A phenylalanine sits on a helix of the target, a KGK family protein from Nostocaceae, amid other hydrophobic side chains and near an exposed strand edge. An 81-residue minibinder is modeled against this site. All structures here are computed rather than measured, so read every effect on binding as a prediction.

Target sequence: MKNKCILLDCVDDVVLFEKDTYKISRLRELLIQQFIKKWRQEIRTYKTQLTNDSVGSLFANISAGDESIPFSEVKLNAVKDCQVLKADGRGWQKGKLEIQIFIYPNINERNNLVIEFYPYEPI

Starting binder sequence: GLKASIRVERDEEERKVSIIIDFTLNGKEAKRQIKPIYFGEDDDFSMAIRSLPTDDPDVIAFEFELDDDVFNMTLRPANLQ

Predicted structure:
Amino acid sequence: MKNKCILLDCVDDVVLFEKDTYKISRLRELLIQQFIKKWRQEIRTYKTQLTNDSVGSLFANISAGDESIPFSEVKLNAVKDCQVLKADGRGWQKGKLEIQIFIYPNINERNNLVIEFYPYEPI
Amino acid sequence: GLKASIRVERDEEERKVSIIIDFTLNGKEAKRQIKPIYFGEDDDFSMAIRSLPTDDPDVIAFEFELDDDVFNMTLRPANLQ
Repeated sequence: MKNKCILLDCVDDVVLFEKDTYKISRLRELLIQQFIKKWRQEIRTYKTQLTNDSVGSLFANISAGDESIPFSEVKLNAVKDCQVLKADGRGWQKGKLEIQIFIYPNINERNNLVIEFYPYEPI
Repeated sequence: GLKASIRVERDEEERKVSIIIDFTLNGKEAKRQIKPIYFGEDDDFSMAIRSLPTDDPDVIAFEFELDDDVFNMTLRPANLQ
């Protein structure tokens, strides 16, 4: 049976994730902050103390010789088990969150976060 | 579109890990990019990359492991005209 995606579009929708509960609006803020922090976190380099590399700096472009190919979009994807309580009175539903973060390192676009919920049992 | 393969090579003598990208863009000449990351003598540093399949010919998809962190990533190059 195919899982259907459910949008978590009400501000009062609640997600239970790793034993903590979050309103969806707060979860969105925390997720993008945590991913961006990891994206920019310095990778240790003892020999090049003047250069601080991060995951973001490694994958911002492709360069070979004189040619540089910038990336317009970087997508990070994660899938996590969770429970969701929609503000519709159905109670808690178990399923998976698919979390997609879009980062635009070389154009003037805001980062974007897409969260989709896939319940284990059909609605 | 972009066709690429990506891997990691470790050199214990020079204490570096290199991310190696072999690529072509729109069928142009094959190129290779090497991004070295140097590590210290006492570092418990690990990095791994595994290419992932993708239906989109214009992206590079891979799993990137840095120590205990795993990133499932797709990268889309900008259109350079």

That phenylalanine is target Phe59. The binder lays its sheet over this region and pairs its sixth strand with the target's backbone from Pro70 to Asn77. Each candidate carries one or more swaps in the binder and is compared with the parent, the best design so far.

The first candidate is p.Gln33Asn, in strand 3, where the glutamine touches target Ile62 and Ser63 and hydrogen-bonds to the Ser63 backbone. The swap is computed to be neutral. The shorter asparagine keeps no steady contact, while binder Ile37 gains one with target Ile43, so the hydrogen bond seems dispensable.

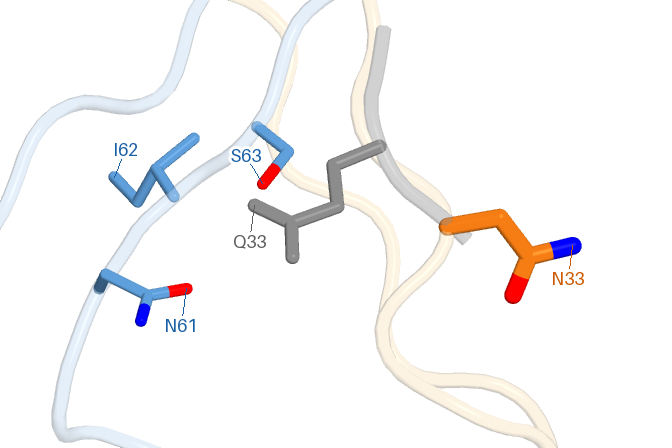
The p.Gln33Asn swap beside target Asn61, Ile62 and Ser63, with the old side chain gray, the new one orange and target residues blue. The close-ups each come from a single predicted structure, whose polar contacts are dashed; only those that persist from model to model count as bonds in the text.

Next come p.Phe62Val, p.Leu75Gln and p.Leu80Met. Binder Phe62, in strand 5, rests on target Phe59; Leu75, in strand 6, meets target Phe59, Phe71 and Val74; and Leu80, in a loop, touches target Ile69. The combination is computed to be strongly unfavorable, and the binder cannot be placed reliably. A polar amide in a hydrophobic patch is a plausible cause, though the swaps cannot be separated.

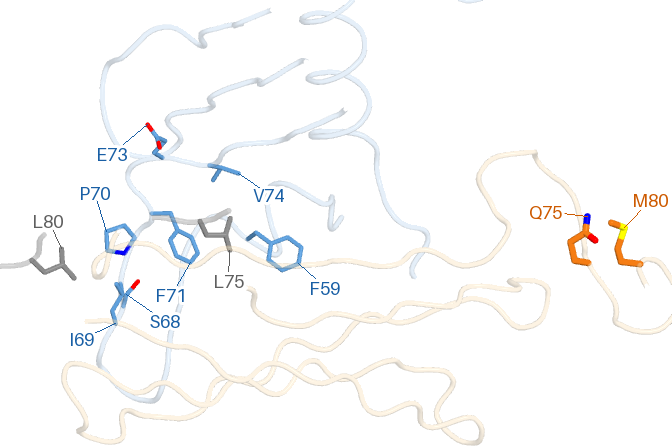
The p.Leu75Gln and p.Leu80Met swaps, laid onto the parent's pose, near target Phe59, Ile69, Phe71 and Val74.

With p.Leu75Glu, the leucine against target Phe59, Phe71 and Val74 changes alone. The prediction is strongly unfavorable, with no trustworthy arrangement of the complex. Burying a carboxylate among nonpolar groups probably strips away its water without offering a compensating partner.

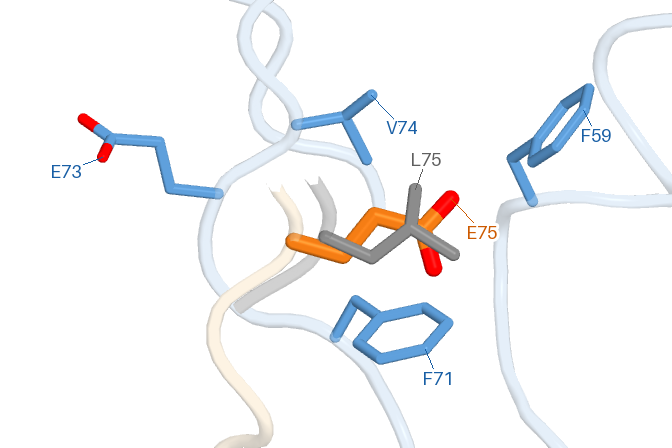
The p.Leu75Glu swap near target Phe59, Phe71 and Val74.

Another candidate joins p.Gln33Met, p.Asp69Glu and p.Pro77Leu. The glutamine contacts target Ile62 and Ser63; in strand 6, the aspartate forms a salt bridge with target Lys38 and the proline touches target Phe71. Computed binding is essentially unchanged. Each replacement keeps its neighbors, which may explain the tolerance, although the Ser63 hydrogen bond and the salt bridge from binder Arg76 to target Glu73 disappear.

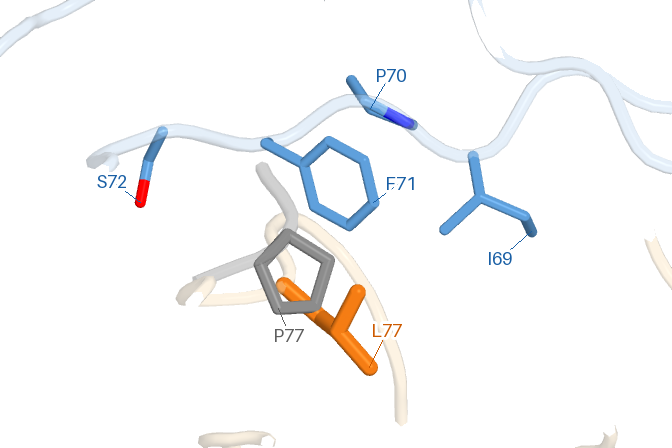
The p.Pro77Leu swap near target Pro70 and Phe71.

In p.Phe62Arg, the binder ring lying against target Phe59 gives way to a long, charged side chain. This is computed to be highly unfavorable. No dependable pose emerges, likely because the charge is poorly accommodated in a hydrophobic contact.

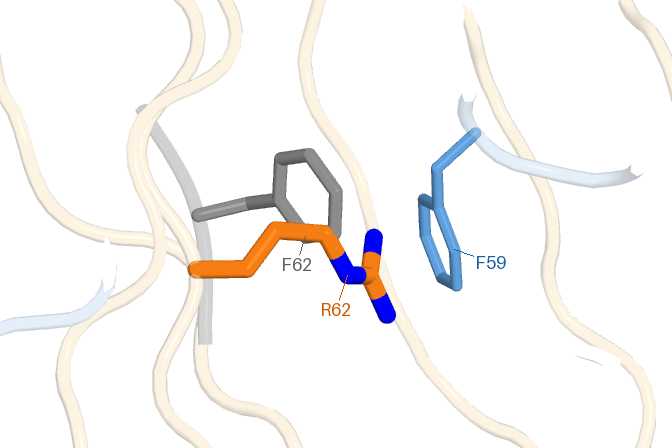
The p.Phe62Arg swap beside target Phe59.

The swaps p.Gln33Leu, p.Lys35Leu and p.Met73Lys arrive together. Binder Gln33 meets target Ile62 and Ser63, Lys35 in the same strand leans on target Leu58, and Met73 in strand 6 reaches target Trp39, Phe59 and Leu76. A strongly unfavorable prediction follows, and the binder's placement is uncertain. Since position 33 has tolerated other residues, suspicion falls mainly on the new lysine among aromatic rings.

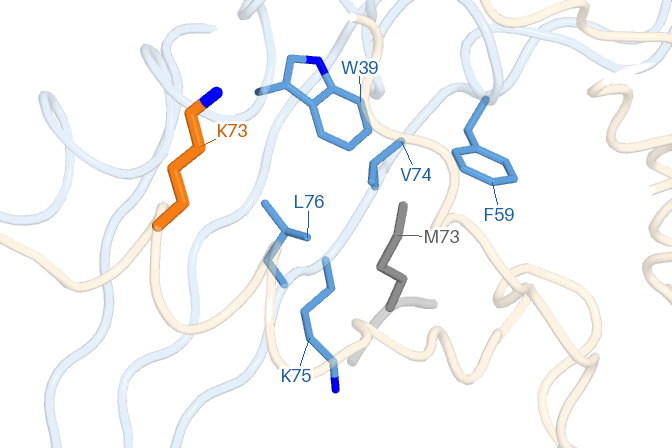
The p.Met73Lys swap, laid onto the parent's pose, near target Trp39, Phe59 and Leu76.

Now consider p.Asp43Leu, p.Met73Val and p.Leu75Tyr. The aspartate, in a binder loop, touches target Tyr46, while the methionine and leucine both contact target Phe59. The set is computed to be very unfavorable and yields no credible pose. Valine may fall short where tyrosine crowds, a reminder that shape can matter as much as hydrophobicity.

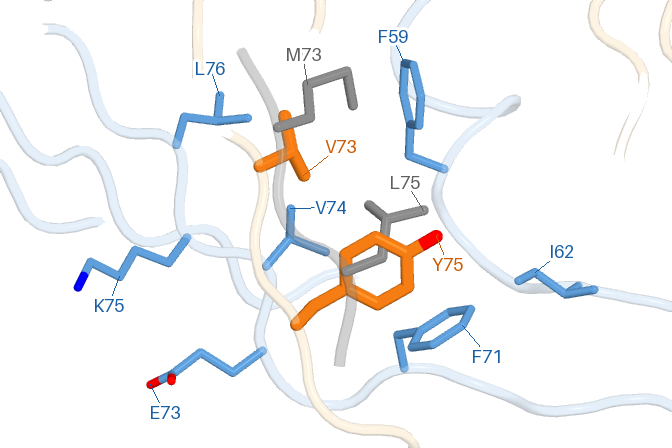
The p.Leu75Tyr and p.Met73Val swaps near target Phe59, Phe71, Val74 and Leu76.

The next candidate carries p.Lys31His, p.Thr74Glu and p.Leu75Lys. Binder Lys31, in strand 3, touches target Ala64 and forms a salt bridge with Glu67; Thr74 pairs through its backbone with target Lys75; and Leu75 fills the patch by target Phe59. The computed effect is unfavorable, with the docking unresolved. Charge at binder position 75 is again a possible culprit.

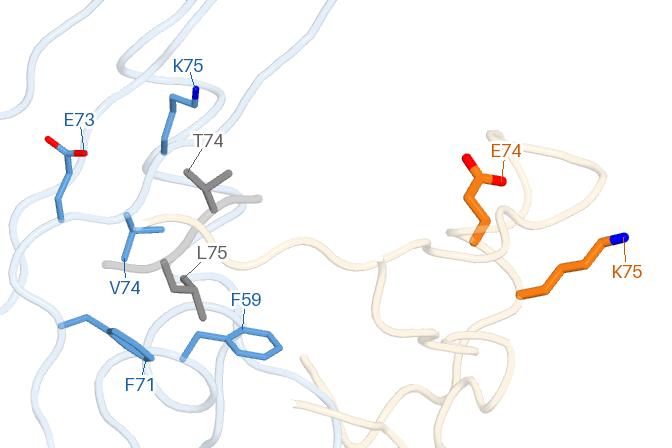
The p.Leu75Lys and p.Thr74Glu swaps, laid onto the parent's pose, near target Phe59, Val74 and Lys75.

With p.Gly40Arg, a side chain is added to a loop residue that only grazes target Tyr46. The prediction hardly moves. The arginine settles against Tyr46, while binder Phe23 loses contact with target Ala64. A contact at the rim apparently need not bring a net gain.

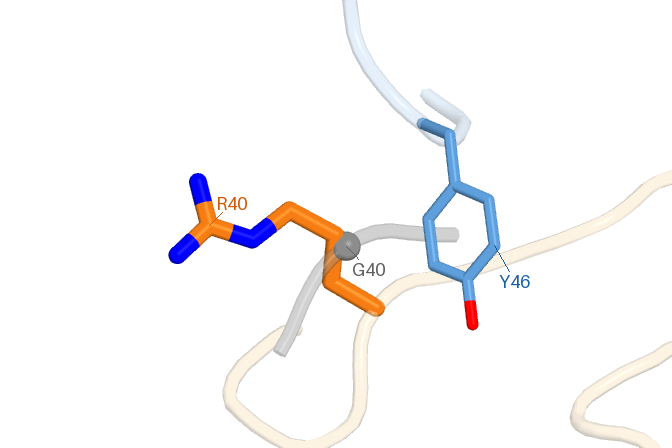
The p.Gly40Arg swap beside target Tyr46.

In strand 6, p.Asn72Thr replaces a residue that lies against target Asn77 and shares backbone hydrogen bonding with it. The swap is computed to be unfavorable. Threonine preserves the backbone pairing but loses the packing. Elsewhere, binder Leu66 and Phe71 leave target Ile43 and Val55, while binder Ile6 and Met73 gain target Phe59 and Val74, suggesting a shift to a poorer fit.

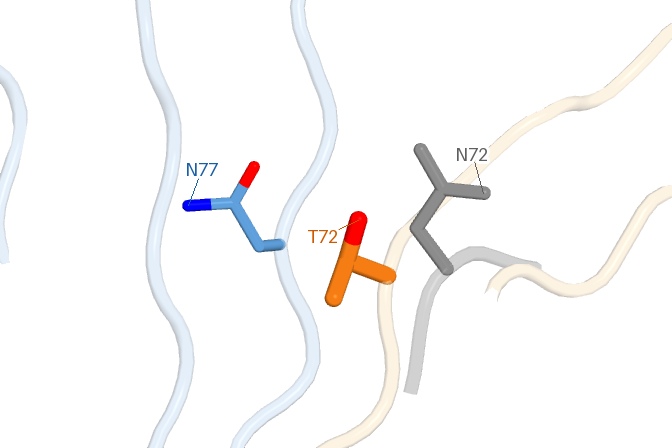
The p.Asn72Thr swap beside target Asn77.

The swaps p.Lys35His, p.Phe62Met and p.Leu75Tyr alter a lysine resting on target Leu58 and two residues touching target Phe59. Together they are unfavorable in the computation, and no pose is convincing. Tyrosine may again be too bulky, but it has not been tested alone.

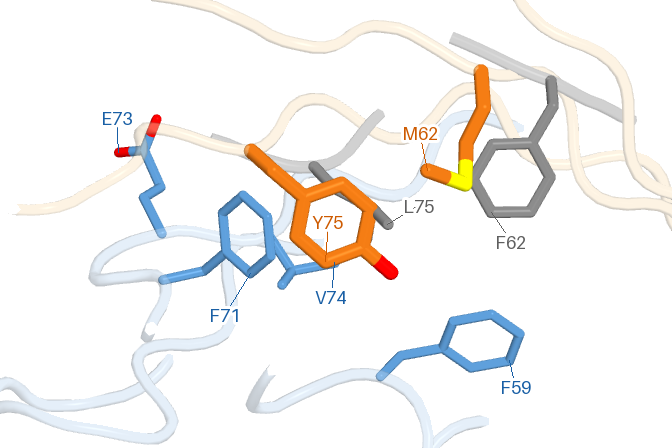
The p.Leu75Tyr and p.Phe62Met swaps near target Phe59, Phe71 and Val74.

Along strand 6 come p.Phe71Met, p.Leu75Val and p.Pro77Ala. Binder Phe71 contacts target Lys38, Val55 and Leu76, while the leucine and proline both touch the target's own Phe71. The result is computed to be strongly unfavorable, leaving the binding geometry in doubt. All the replacements are smaller, so they may leave the interface underfilled.

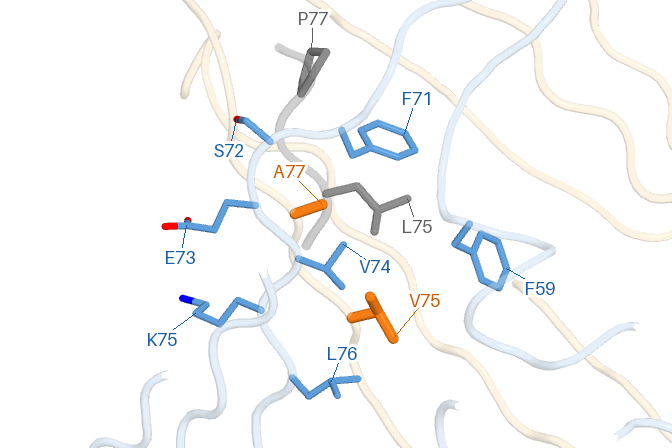
The p.Leu75Val and p.Pro77Ala swaps, laid onto the parent's pose, near target Phe59, Phe71 and Val74.

Another set is p.Asp43Ser, p.Phe62Ile and p.Thr74Glu, at binder residues touching target Tyr46, Phe59 and Lys75, respectively. It is computed to be favorable and becomes the parent. Serine only brushes Tyr46, isoleucine keeps the Phe59 contact, and glutamate adds a salt bridge with Lys75 while retaining the backbone pairing. Binder Phe71 loses target Leu76. The salt bridge may help, but no swap can be credited individually, and the same glutamate appeared in an unfavorable combination earlier.

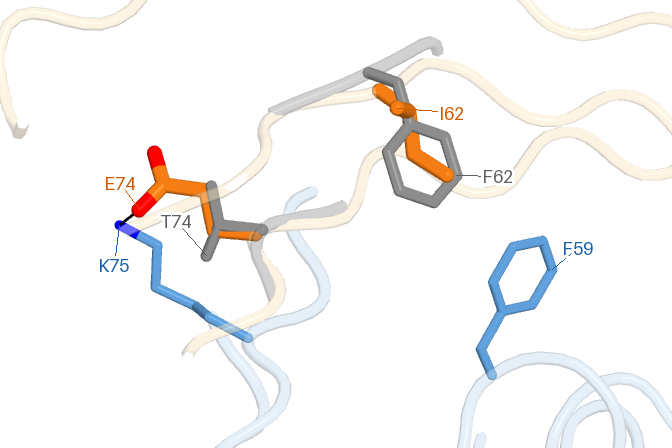
The p.Thr74Glu and p.Phe62Ile swaps with target Lys75 and Phe59.

On this parent, p.Ile49Trp enlarges a strand 4 residue that touches target Phe59. The computed effect is sharply unfavorable. Tryptophan still touches Phe59, so the contacts do not explain the loss; its large ring may strain the surrounding packing.

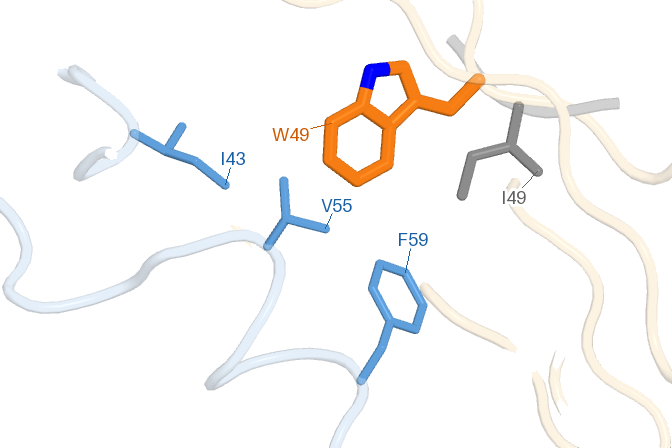
The p.Ile49Trp swap near target Ile43, Val55 and Phe59.

The swap p.Lys31Phe removes a lysine that, in the present parent, simply rests on target Ala64. It is predicted to make little difference. Phenylalanine keeps that contact, while binder Phe23 and Phe45 lose target Ala64 and Thr45. Extra hydrophobic surface seems to offer little here.

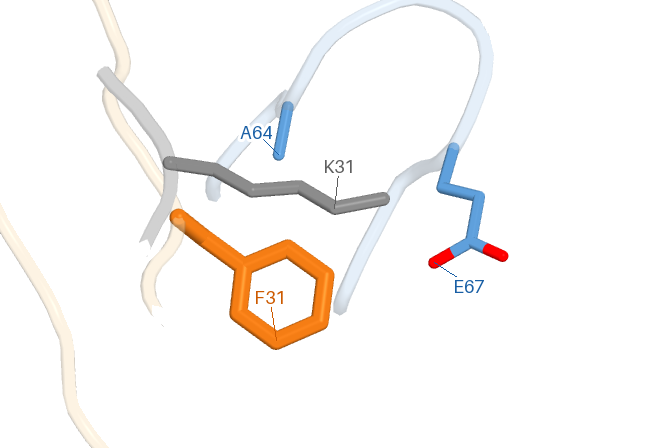
The p.Lys31Phe swap near target Ala64 and Glu67.

In strand 2, p.Ile21Phe changes a residue lying against target Ile62. This swap is computed to be strongly favorable and is carried into the parent. The ring keeps Ile62 and also reaches target Phe59. Binder Ile6 now touches Phe59 too, and binder Gln33 gains a hydrogen bond to the target Ser63 side chain. The ring probably fills space that isoleucine left empty.

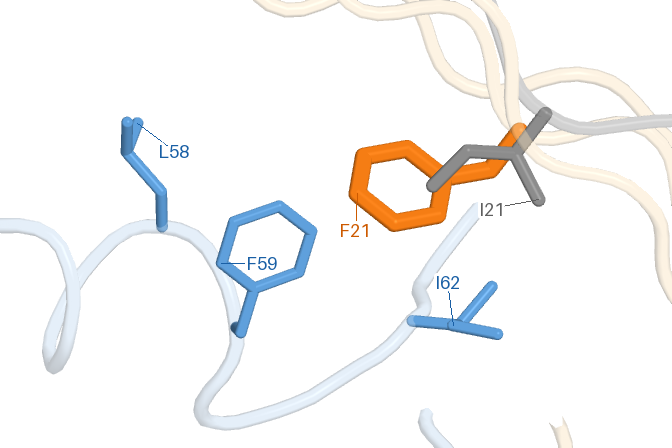
The p.Ile21Phe swap near target Leu58, Phe59 and Ile62.

Then come p.Gln33Lys, p.Glu41Trp and p.Leu75Val. The glutamine hydrogen-bonds to target Ser63, the loop glutamate skims target Tyr46, and the leucine contacts target Phe59, Phe71 and Val74. The combination is computed to be strongly unfavorable, and its pose is unreliable. Valine may be too short for the patch, though the other swaps could contribute.

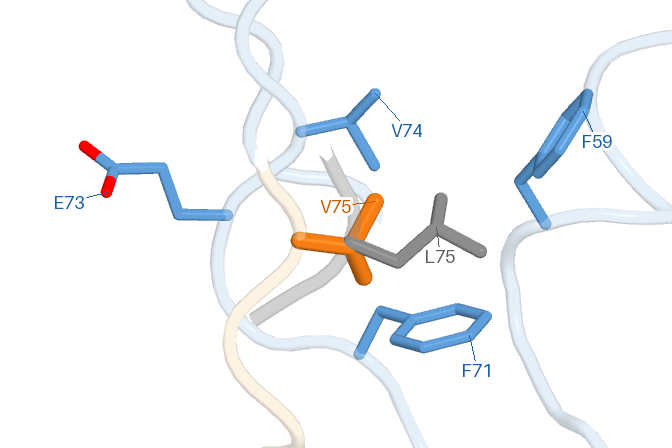
The p.Leu75Val swap near target Phe59, Phe71 and Val74.

The best design overall carries p.Ile21Phe, p.Asp43Ser, p.Phe62Ile and p.Thr74Glu. It is computed to be far more favorable than the start, with a confidently modeled interface.

Final binder sequence: GLKASIRVERDEEERKVSIIFDFTLNGKEAKRQIKPIYFGEDSDFSMAIRSLPTDDPDVIAIEFELDDDVFNMELRPANLQ

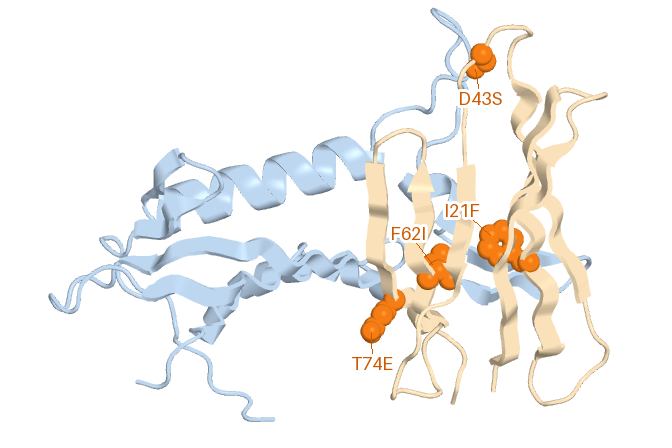
The whole final complex, with the target pale blue, the binder pale orange and the side chains that differ from the start as orange spheres.

For this target, the predictions favor a closely fitted hydrophobic surface around Phe59. On the binder, that means phenylalanine at 21, a nonpolar residue such as isoleucine or phenylalanine at 62, methionine at 73 and leucine at 75. Every candidate that replaces Leu75 is computed to be unfavorable, although only glutamate is tested alone.

They also favor keeping strand 6 paired with the target's edge, with asparagine at binder position 72. Acidic residues at 69 and 74 complement target Lys38 and Lys75, though their separate contributions are unknown. Binder positions 31, 33 and 40 appear more forgiving. The predictions argue against charge at binder positions 62 and 75, tryptophan at 49 and, less certainly, smaller side chains along the hydrophobic face of strand 6.